Engineer: The target is the BFD-like [2Fe-2S]-binding domain-containing protein from Wolinella succinogenes: MFDPHHRVLDRIVCECGGKTTREAIVIFQNTSLPFRKAKKLVTGCDRVCCRKALEKLFDMSFYGEFDLDEIERLLG

The starting antibody Fv, numbered sequentially along each chain (HC heavy, LC light): VH: EVKLVESGGGLVQPGGSLSLSCAASGFTFSNYFMTWVRQPPGKALEWLALISNKNLGETTEYSASVKGRFTISRDNSQSILYLQMNALRAEDSATYYCTRKNRLIQYIKYWGQGTTLTVSS VL: DIQMTQSPASLSVSVGETVTITCRATKNIILELAWYQQKQGRSPQLLVYAADRLADGVPSRFSGSGSGTQFSLRINSLQSEDFGNYYCQHADDYPFTFGGGTKLEIK

Structure prediction before any mutation:
């Protein structure tokens, strides 16, 4: 569960792409692709930027239980 | 404690069929992707098949070596993973492992002990 | 499909030595590479994931490195319990193929 108004949700999750954390959660919850391919749907690139934050978000999206403060910390 | 226990291995003639089961416990089975991996005696590990979780519709992926002959499936109410194997060949002789796939980073932390299939000519 | 070429196929080394095992992918897999150890008669155990991250409980004498198509597992100061087979596996796209394995024999 998470605060739907947490400030990180509207933050752009990675400079490679233009998607917010909220949009990334939706993408991750609706794909069976492996992490790197799912990350590419969010970032549009093959770079390793934001990998730690997006790895955690991917796992959290799998269970539907979020620590958004940790995500914000990992995004910097 | 996560536990995965494979069963159903045995001796089968070429062209025969066999179904393997994997009893899972210690986690919410329906939330997890599950896989089968095999290892012929003295040979390398071979990834075989994957089935996604309940929320993603239990979609499947197969290696080319078994596609069309093997079917992965799951019973979420009983927490059992299955592998139906048809048109068996000598090269299918192996120990078969049930594994739990974490979506995160796509690594396999949890393996069963294995069940052995021998296809004798 | 992405193929993994692992080398060497076998090594015979003494306790206390340092070894390096390599894996090459036929396609850029970024960091999506894991290493497993399998002792005789046992299930594989995860050593390294995401190319360079140690799994919980794995001794620090193990380390992974590499990116793209070239990856290495390094074992410093080999112990007698380190003998067995080592496998790489990519997790870039299905199917998640394994390397051919490396048999590590302690002399």
């Amino acid at each position: 569960m998470f605060d739907p108004h947490h400030r990180v949700l509207d933050r752009i999750v990675c400079e490679c792409g233009g998607k917010t954390t909220r949009e990334a959660i939706v993408i991750f919850q609706n794909t069976s692709l492996p992490f790197r391919k799912a990350k590419k749907l969010v970032t549009g690139c093959d770079r390793v930027c934001c990998r730690k934050a997006l790895e955690k978000l991917f796992d959290m999206s799998f269970y539907g239980e979020f620590d958004l403060d940790e995500i914000e910390r990992l995004l910097g | 404690e996560v536990k995965l226990v494979e069963s159903g291995g045995g001796l089968v003639q070429p062209g025969g069929s066999l179904s393997l089961s994997c009893a899972a416990s210690g986690f919410t089975f329906s939330n997890y992707f599950m896989t089968w991996v095999r290892q012929p005696p003295g040979k390398a590990l071979e990834w075989l098949a994957l089935i996604s979780n309940k929320n993603l519709g239990e979609t499947t992926e197969y290696s080319a070596s078994v596609k069309g002959r093997f079917t992965i499936s799951r019973d979420n109410s009983q927490s059992i993973l299955y592998l139906q194997m048809n048109a068996l060949r000598a090269e299918d002789s192996a120990t078969y492992y049930c594994t739990r796939k974490n979506r995160l980073i796509q690594y396999i932390k949890y393996w069963g002990q294995g069940t052995t299939l021998t296809v004798s000519s | 499909d992405i193929q993994m070429t692992q080398s060497p196929a076998s090594l015979s080394v003494s306790v206390g030595e340092t070894v390096t095992i390599t894996c090459r992918a036929t396609k850029n897999i970024i960091l999506e590479l894991a290493w497993y150890q399998q002792k005789q008669g046992r299930s594989p155990q995860l050593l390294v994931y995401a190319a360079d991250r140690l799994a919980d409980g794995v001794p620090s004498r193990f380390s992974g490195s590499g990116s793209g198509t070239q990856f290495s597992l390094r074992i410093n100061s080999l112990q007698s319990e380190d003998f067995g087979n080592y496998y790489c596996q990519h997790a870039d796209d299905y199917p998640f193929t394994f390397g051919g394995g490396t048999k590590l024999e302690i002399k």

Analyst: Every structure and outcome here is a computed prediction, not a laboratory measurement.

Engineer: LC Y94, in CDR-L3, packs against target P34 and hydrogen-bonds to the backbone of S32. Which way does affinity move with Y94→S?

Analyst: Sharply downward, in the prediction, with no reliable pose. Serine keeps a hydroxyl, but probably cannot reach that backbone or cover the proline as a ring does.

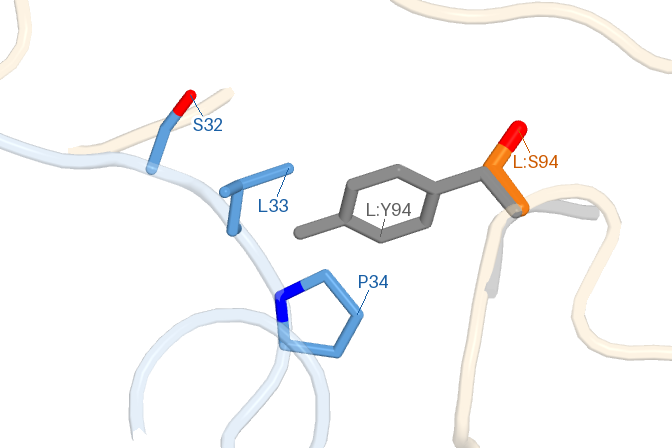
LC Y94→S overlaid near target S32 and P34, with the old side chain gray, the new orange and target residues blue. The close-ups each come from a single predicted structure, whose polar contacts are dashed; the discussion ignores those that don't recur across predictions.

Engineer: LC D93 rests against target K37. Does the D93→G variant lose affinity?

Analyst: Yes, a large loss is predicted, and the placement becomes uncertain. Glycine removes a negative charge near the lysine and may loosen the loop.

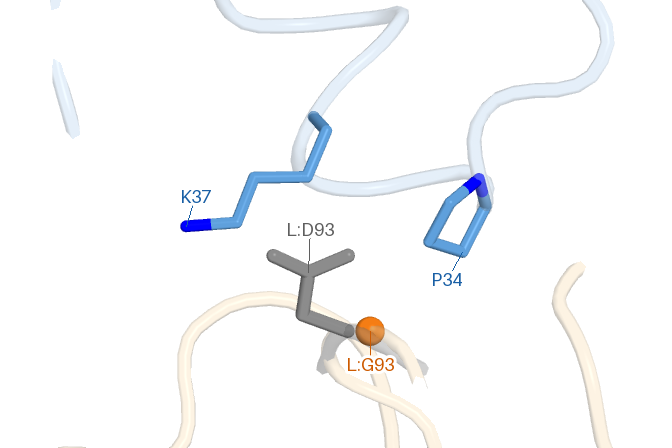
LC D93→G overlaid near target P34 and K37.

Engineer: HC L104, in CDR-H3, touches target E55 and D59. Claim: L104→T binds about as well as the starting design. True or false?

Analyst: True, as modelled, so the start remains the current lead. Threonine touches F58 and D59, apparently trading one contact for a comparable one.

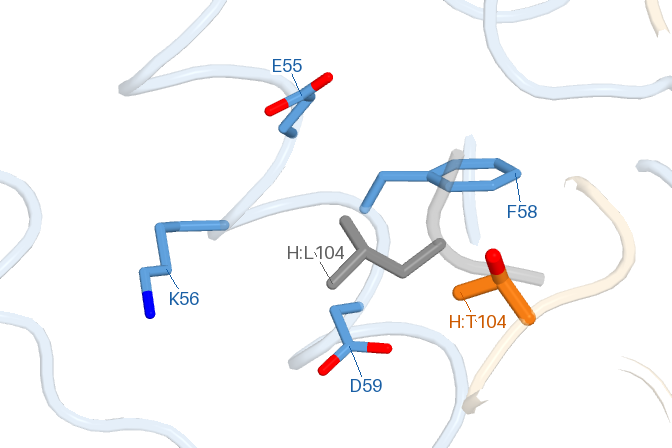
HC L104→T beside target E55, F58 and D59.

Engineer: LC E32 and D92 both lean on target R36. E32 forms a salt bridge with R51, and D92 with R36 and K37. Does E32→Q/D92→H push affinity up or down?

Analyst: Far down, by prediction, with no dependable pose. Removing two acids facing a positive patch is the likely cause, though their shares can't be separated.

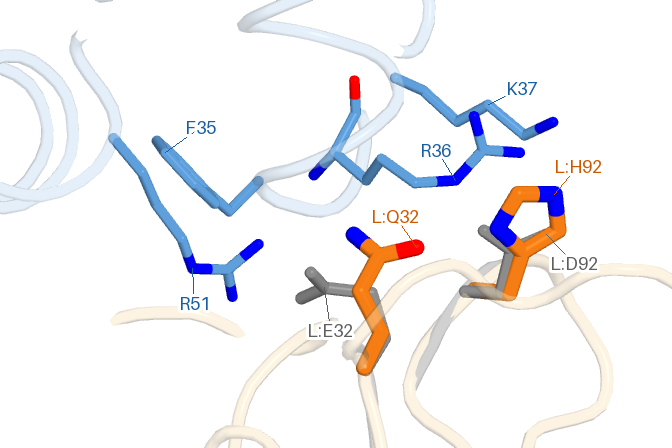
LC E32→Q/D92→H overlaid near target R36, K37 and R51.

Engineer: What is LC D92→W alone likely to do, with tryptophan replacing that salt-bridging aspartate?

Analyst: Likely diminish binding greatly; no convincing complex emerges. Tryptophan can stack on arginine, but here it sacrifices the charge pairing and may be too bulky.

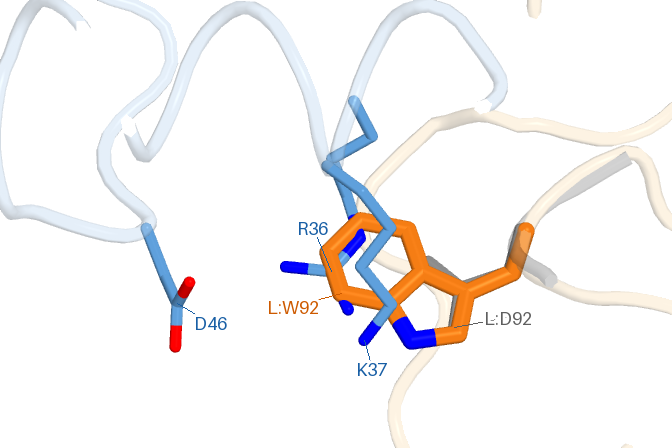
LC D92→W overlaid near target R36, K37 and D46.

Engineer: What happens if we go with LC D92→E, keeping the charge opposite target R36 and K37?

Analyst: Predicted binding gets much weaker, again without a settled pose. Charge alone seems insufficient: the extra methylene may misplace the carboxylate.

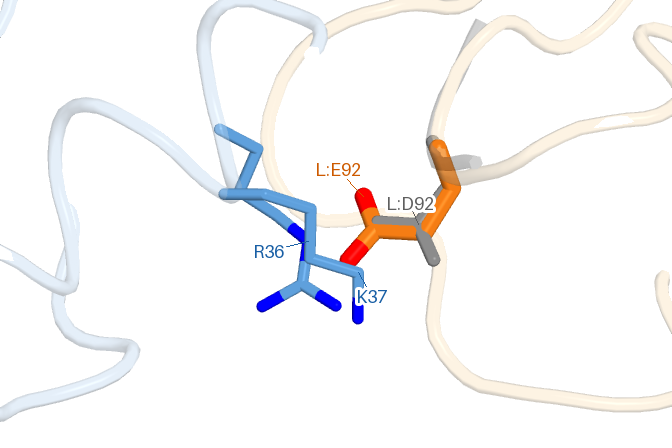
LC D92→E overlaid near target R36 and K37.

Engineer: HC L104 touches target E55 and D59, while I105 has no consistent contact. Where does affinity go with L104→T/I105→L?

Analyst: Upward, in the model, making this the current lead. T104 meets F58 and hydrogen-bonds to D59, and L105 lies against E55, although LC D92 loses its packing against R36. Since L104→T alone was neutral, leucine's different branching probably helps, by itself or together with the threonine.

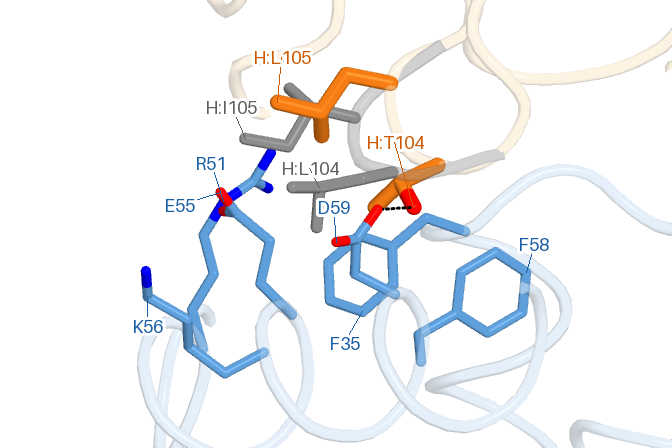
HC L104→T/I105→L beside target E55, F58 and D59.

Engineer: HC N53, in CDR-H2, only grazes target F62. Does N53→V cost the current lead affinity?

Analyst: No, it is predicted to gain, and the swap is kept. Valine settles against F62, whose aromatic ring plausibly prefers a nonpolar neighbor to an amide.

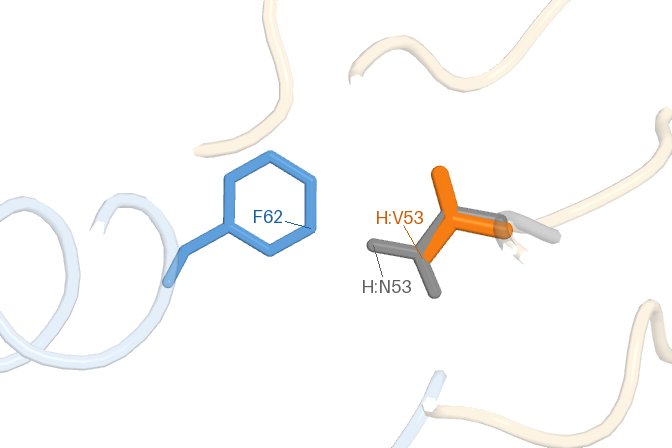
HC N53→V beside target F62.

Engineer: HC L105 lies against target E55. Claim: the L105→R variant and the current lead bind about equally. True or false?

Analyst: False; it is expected to bind far worse, with no trustworthy pose. Arginine could pair with E55 in principle, but target R51 is also nearby, and compact nonpolar packing may matter more.

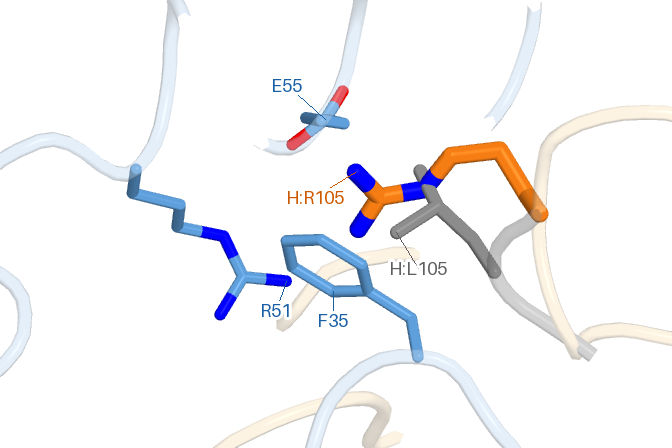
HC L105→R overlaid near target F35, R51 and E55.

Engineer: HC F33, in CDR-H1, contacts target S32 and F62. In your opinion, does F33→I raise or lower affinity?

Analyst: It lowers predicted affinity steeply and leaves the pose unresolved. Isoleucine is hydrophobic too, so the ring's flat shape and reach probably matter.

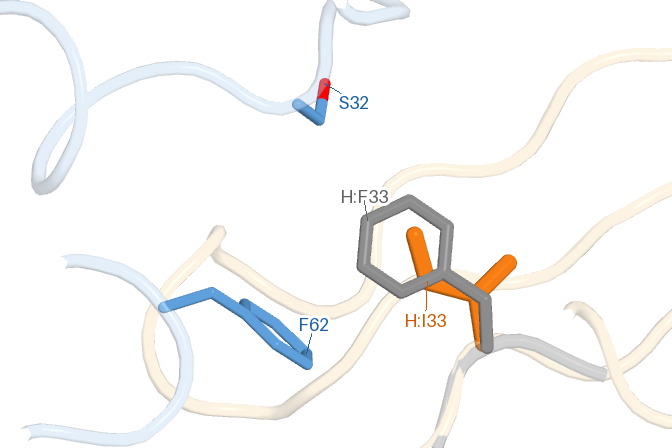
HC F33→I overlaid near target S32 and F62.

Engineer: In the current lead, HC R103 hydrogen-bonds to the target backbone at T31 and L33, and packs against S32, F58 and F62. What's R103→G likely to do?

Analyst: Likely weaken binding severely. Glycine only brushes D59 and Y63. LC D92 regains its packing against R36, but HC V53 loses F62, HC T104 its hydrogen bond to D59, and LC I30 its contact with D46. The arginine appears to steady much of the interface.

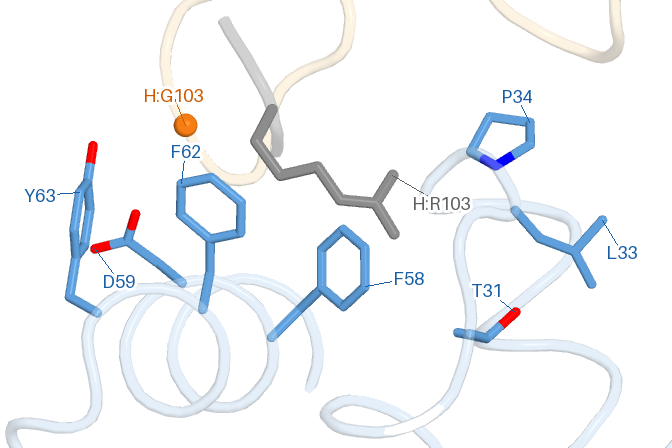
HC R103→G with target T31, L33, F58, D59, F62 and Y63.

Engineer: HC L56 covers target N30, T31 and S32, and LC D93 touches K37. What happens with HC L56→P/LC D93→T?

Analyst: Modelled binding gets far weaker, with no clear placement. Proline could distort CDR-H2, and threonine removes the same charge that D93→G did. Either or both could be responsible.

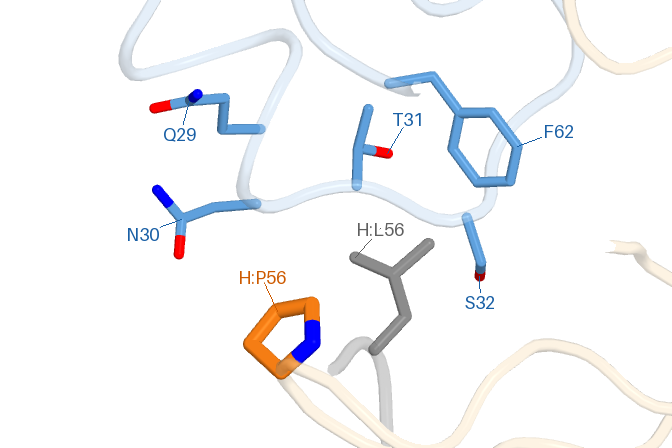
HC L56→P overlaid near target N30, T31 and S32.

Engineer: Back to HC R103, which holds the target backbone at T31 and L33. Which direction does R103→K take affinity?

Analyst: A long way down, by prediction. Lysine makes just a glancing contact with F62. With glycine faring badly too, the site seems to need arginine's flat guanidinium, which can donate hydrogen bonds in several directions.

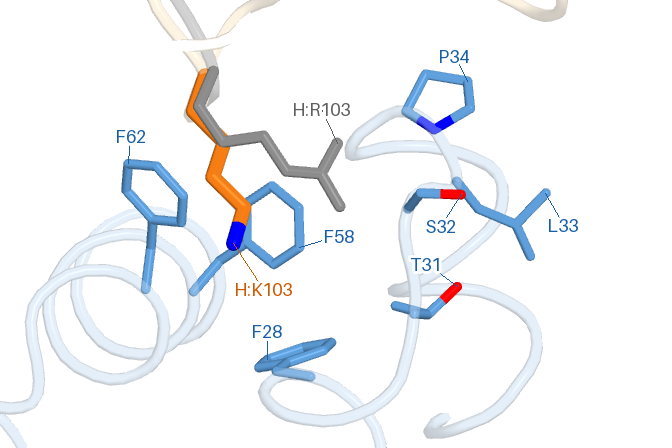
HC R103→K with target T31, L33, F58 and F62.

Engineer: HC T104 sits against target F58 and D59, hydrogen-bonding to the latter. Does T104→R lose affinity?

Analyst: Yes, heavily, in the model. Arginine lies on F58 and F62 instead of pairing with D59. The pose shifts, and HC R103 loses its backbone bonds and its contact with S32. Leucine and threonine both fit here, so arginine's length or charge probably disrupts its neighbor.

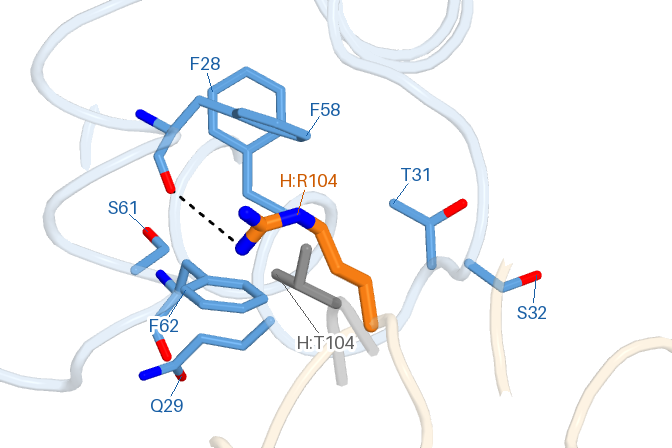
HC T104→R overlaid near target T31, S32, F58 and F62.

Engineer: LC D92 still forms salt bridges with target R36 and K37. Claim: D92→Q binds about as well as the current lead. True or false?

Analyst: False; predicted binding is much worse, and the pose is unreliable. Glutamine is both neutral and longer. Taken with tryptophan and glutamate, that suggests aspartate's charge and short reach are needed together.

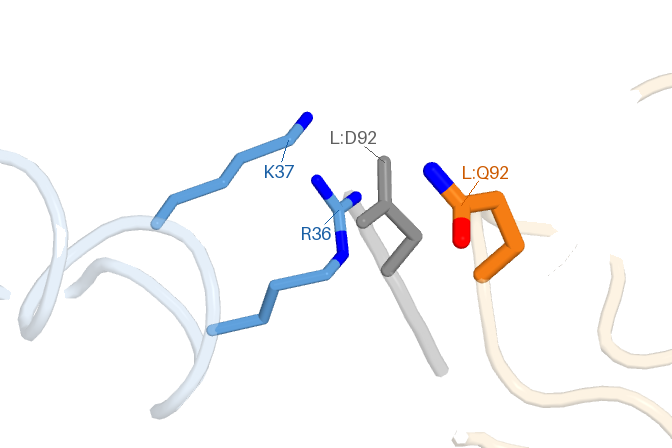
LC D92→Q near target R36 and K37.

Engineer: HC K101, in CDR-H3, has no stable contact with the target. Would you say K101→I pushes affinity up or down?

Analyst: Up, as computed, and it becomes the current lead. Isoleucine makes no stable contact either, but HC L105 now also reaches target F35. The effect may come through the loop's shape; direct contacts don't explain it.

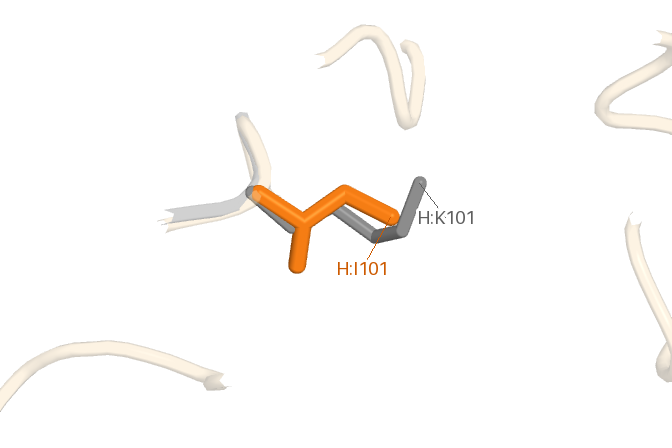
HC K101→I, with no target residue close enough to draw.

Engineer: HC S52 skims target S32, and HC L56 covers N30 through S32. What's S52→R/L56→E likely to do?

Analyst: Likely diminish binding a great deal. R52 packs against S32, E56 moves to F62, and HC T104 gains F35. However, HC F33 loses S32, and the hydrogen bonds from HC T59 to S32 and HC R103 to T31 disappear. The pair seems to disturb the hold on this target loop, though neither swap is isolated.

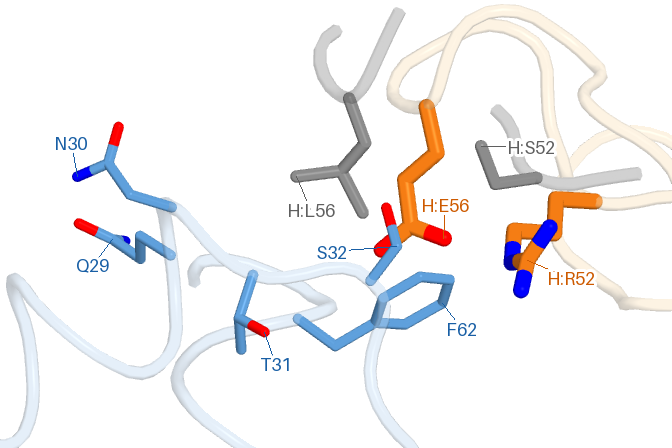
HC S52→R/L56→E near target N30, T31, S32 and F62.

Engineer: Which design comes out best overall?

Analyst: The one carrying HC N53→V/K101→I/L104→T/I105→L. It has a confidently modelled interface and is predicted to bind far better than the start: VH: EVKLVESGGGLVQPGGSLSLSCAASGFTFSNYFMTWVRQPPGKALEWLALISVKNLGETTEYSASVKGRFTISRDNSQSILYLQMNALRAEDSATYYCTRINRTLQYIKYWGQGTTLTVSS VL: DIQMTQSPASLSVSVGETVTITCRATKNIILELAWYQQKQGRSPQLLVYAADRLADGVPSRFSGSGSGTQFSLRINSLQSEDFGNYYCQHADDYPFTFGGGTKLEIK

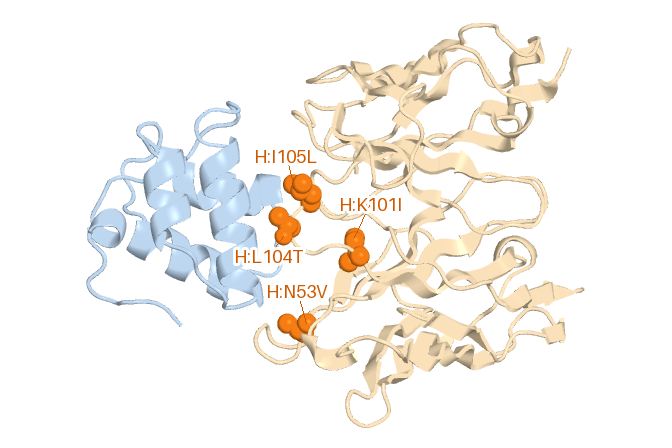
The final complex, target pale blue and binder pale orange, with side chains that differ from the start as orange spheres.

Engineer: So what does this target want from a binder?

Analyst: Around its stretch from N30 to P34, the predictions favor arginine at HC 103 and tyrosine at LC 94, both bonding to backbone. HC L56, T59 and Q106 and LC F96 add contacts there.

Target F62 suits an aromatic ring at HC 33 and a small hydrophobe at HC 53. Threonine at HC 104 with leucine at 105 serves F35, E55, F58 and D59, and isoleucine at HC 101 seems to help indirectly.

The positive patch of R36, K37 and R51 favors light-chain acids: aspartate specifically at 92, probably aspartate at 93, and perhaps glutamate at 32, which was only changed in a pair.

The predictions argue against removing those acids, replacing the HC F33 or LC Y94 rings with smaller side chains, or putting arginine at HC 104 or 105. Even the charge-preserving swaps LC D92→E and HC R103→K are strongly disfavored, so shape appears to matter alongside charge.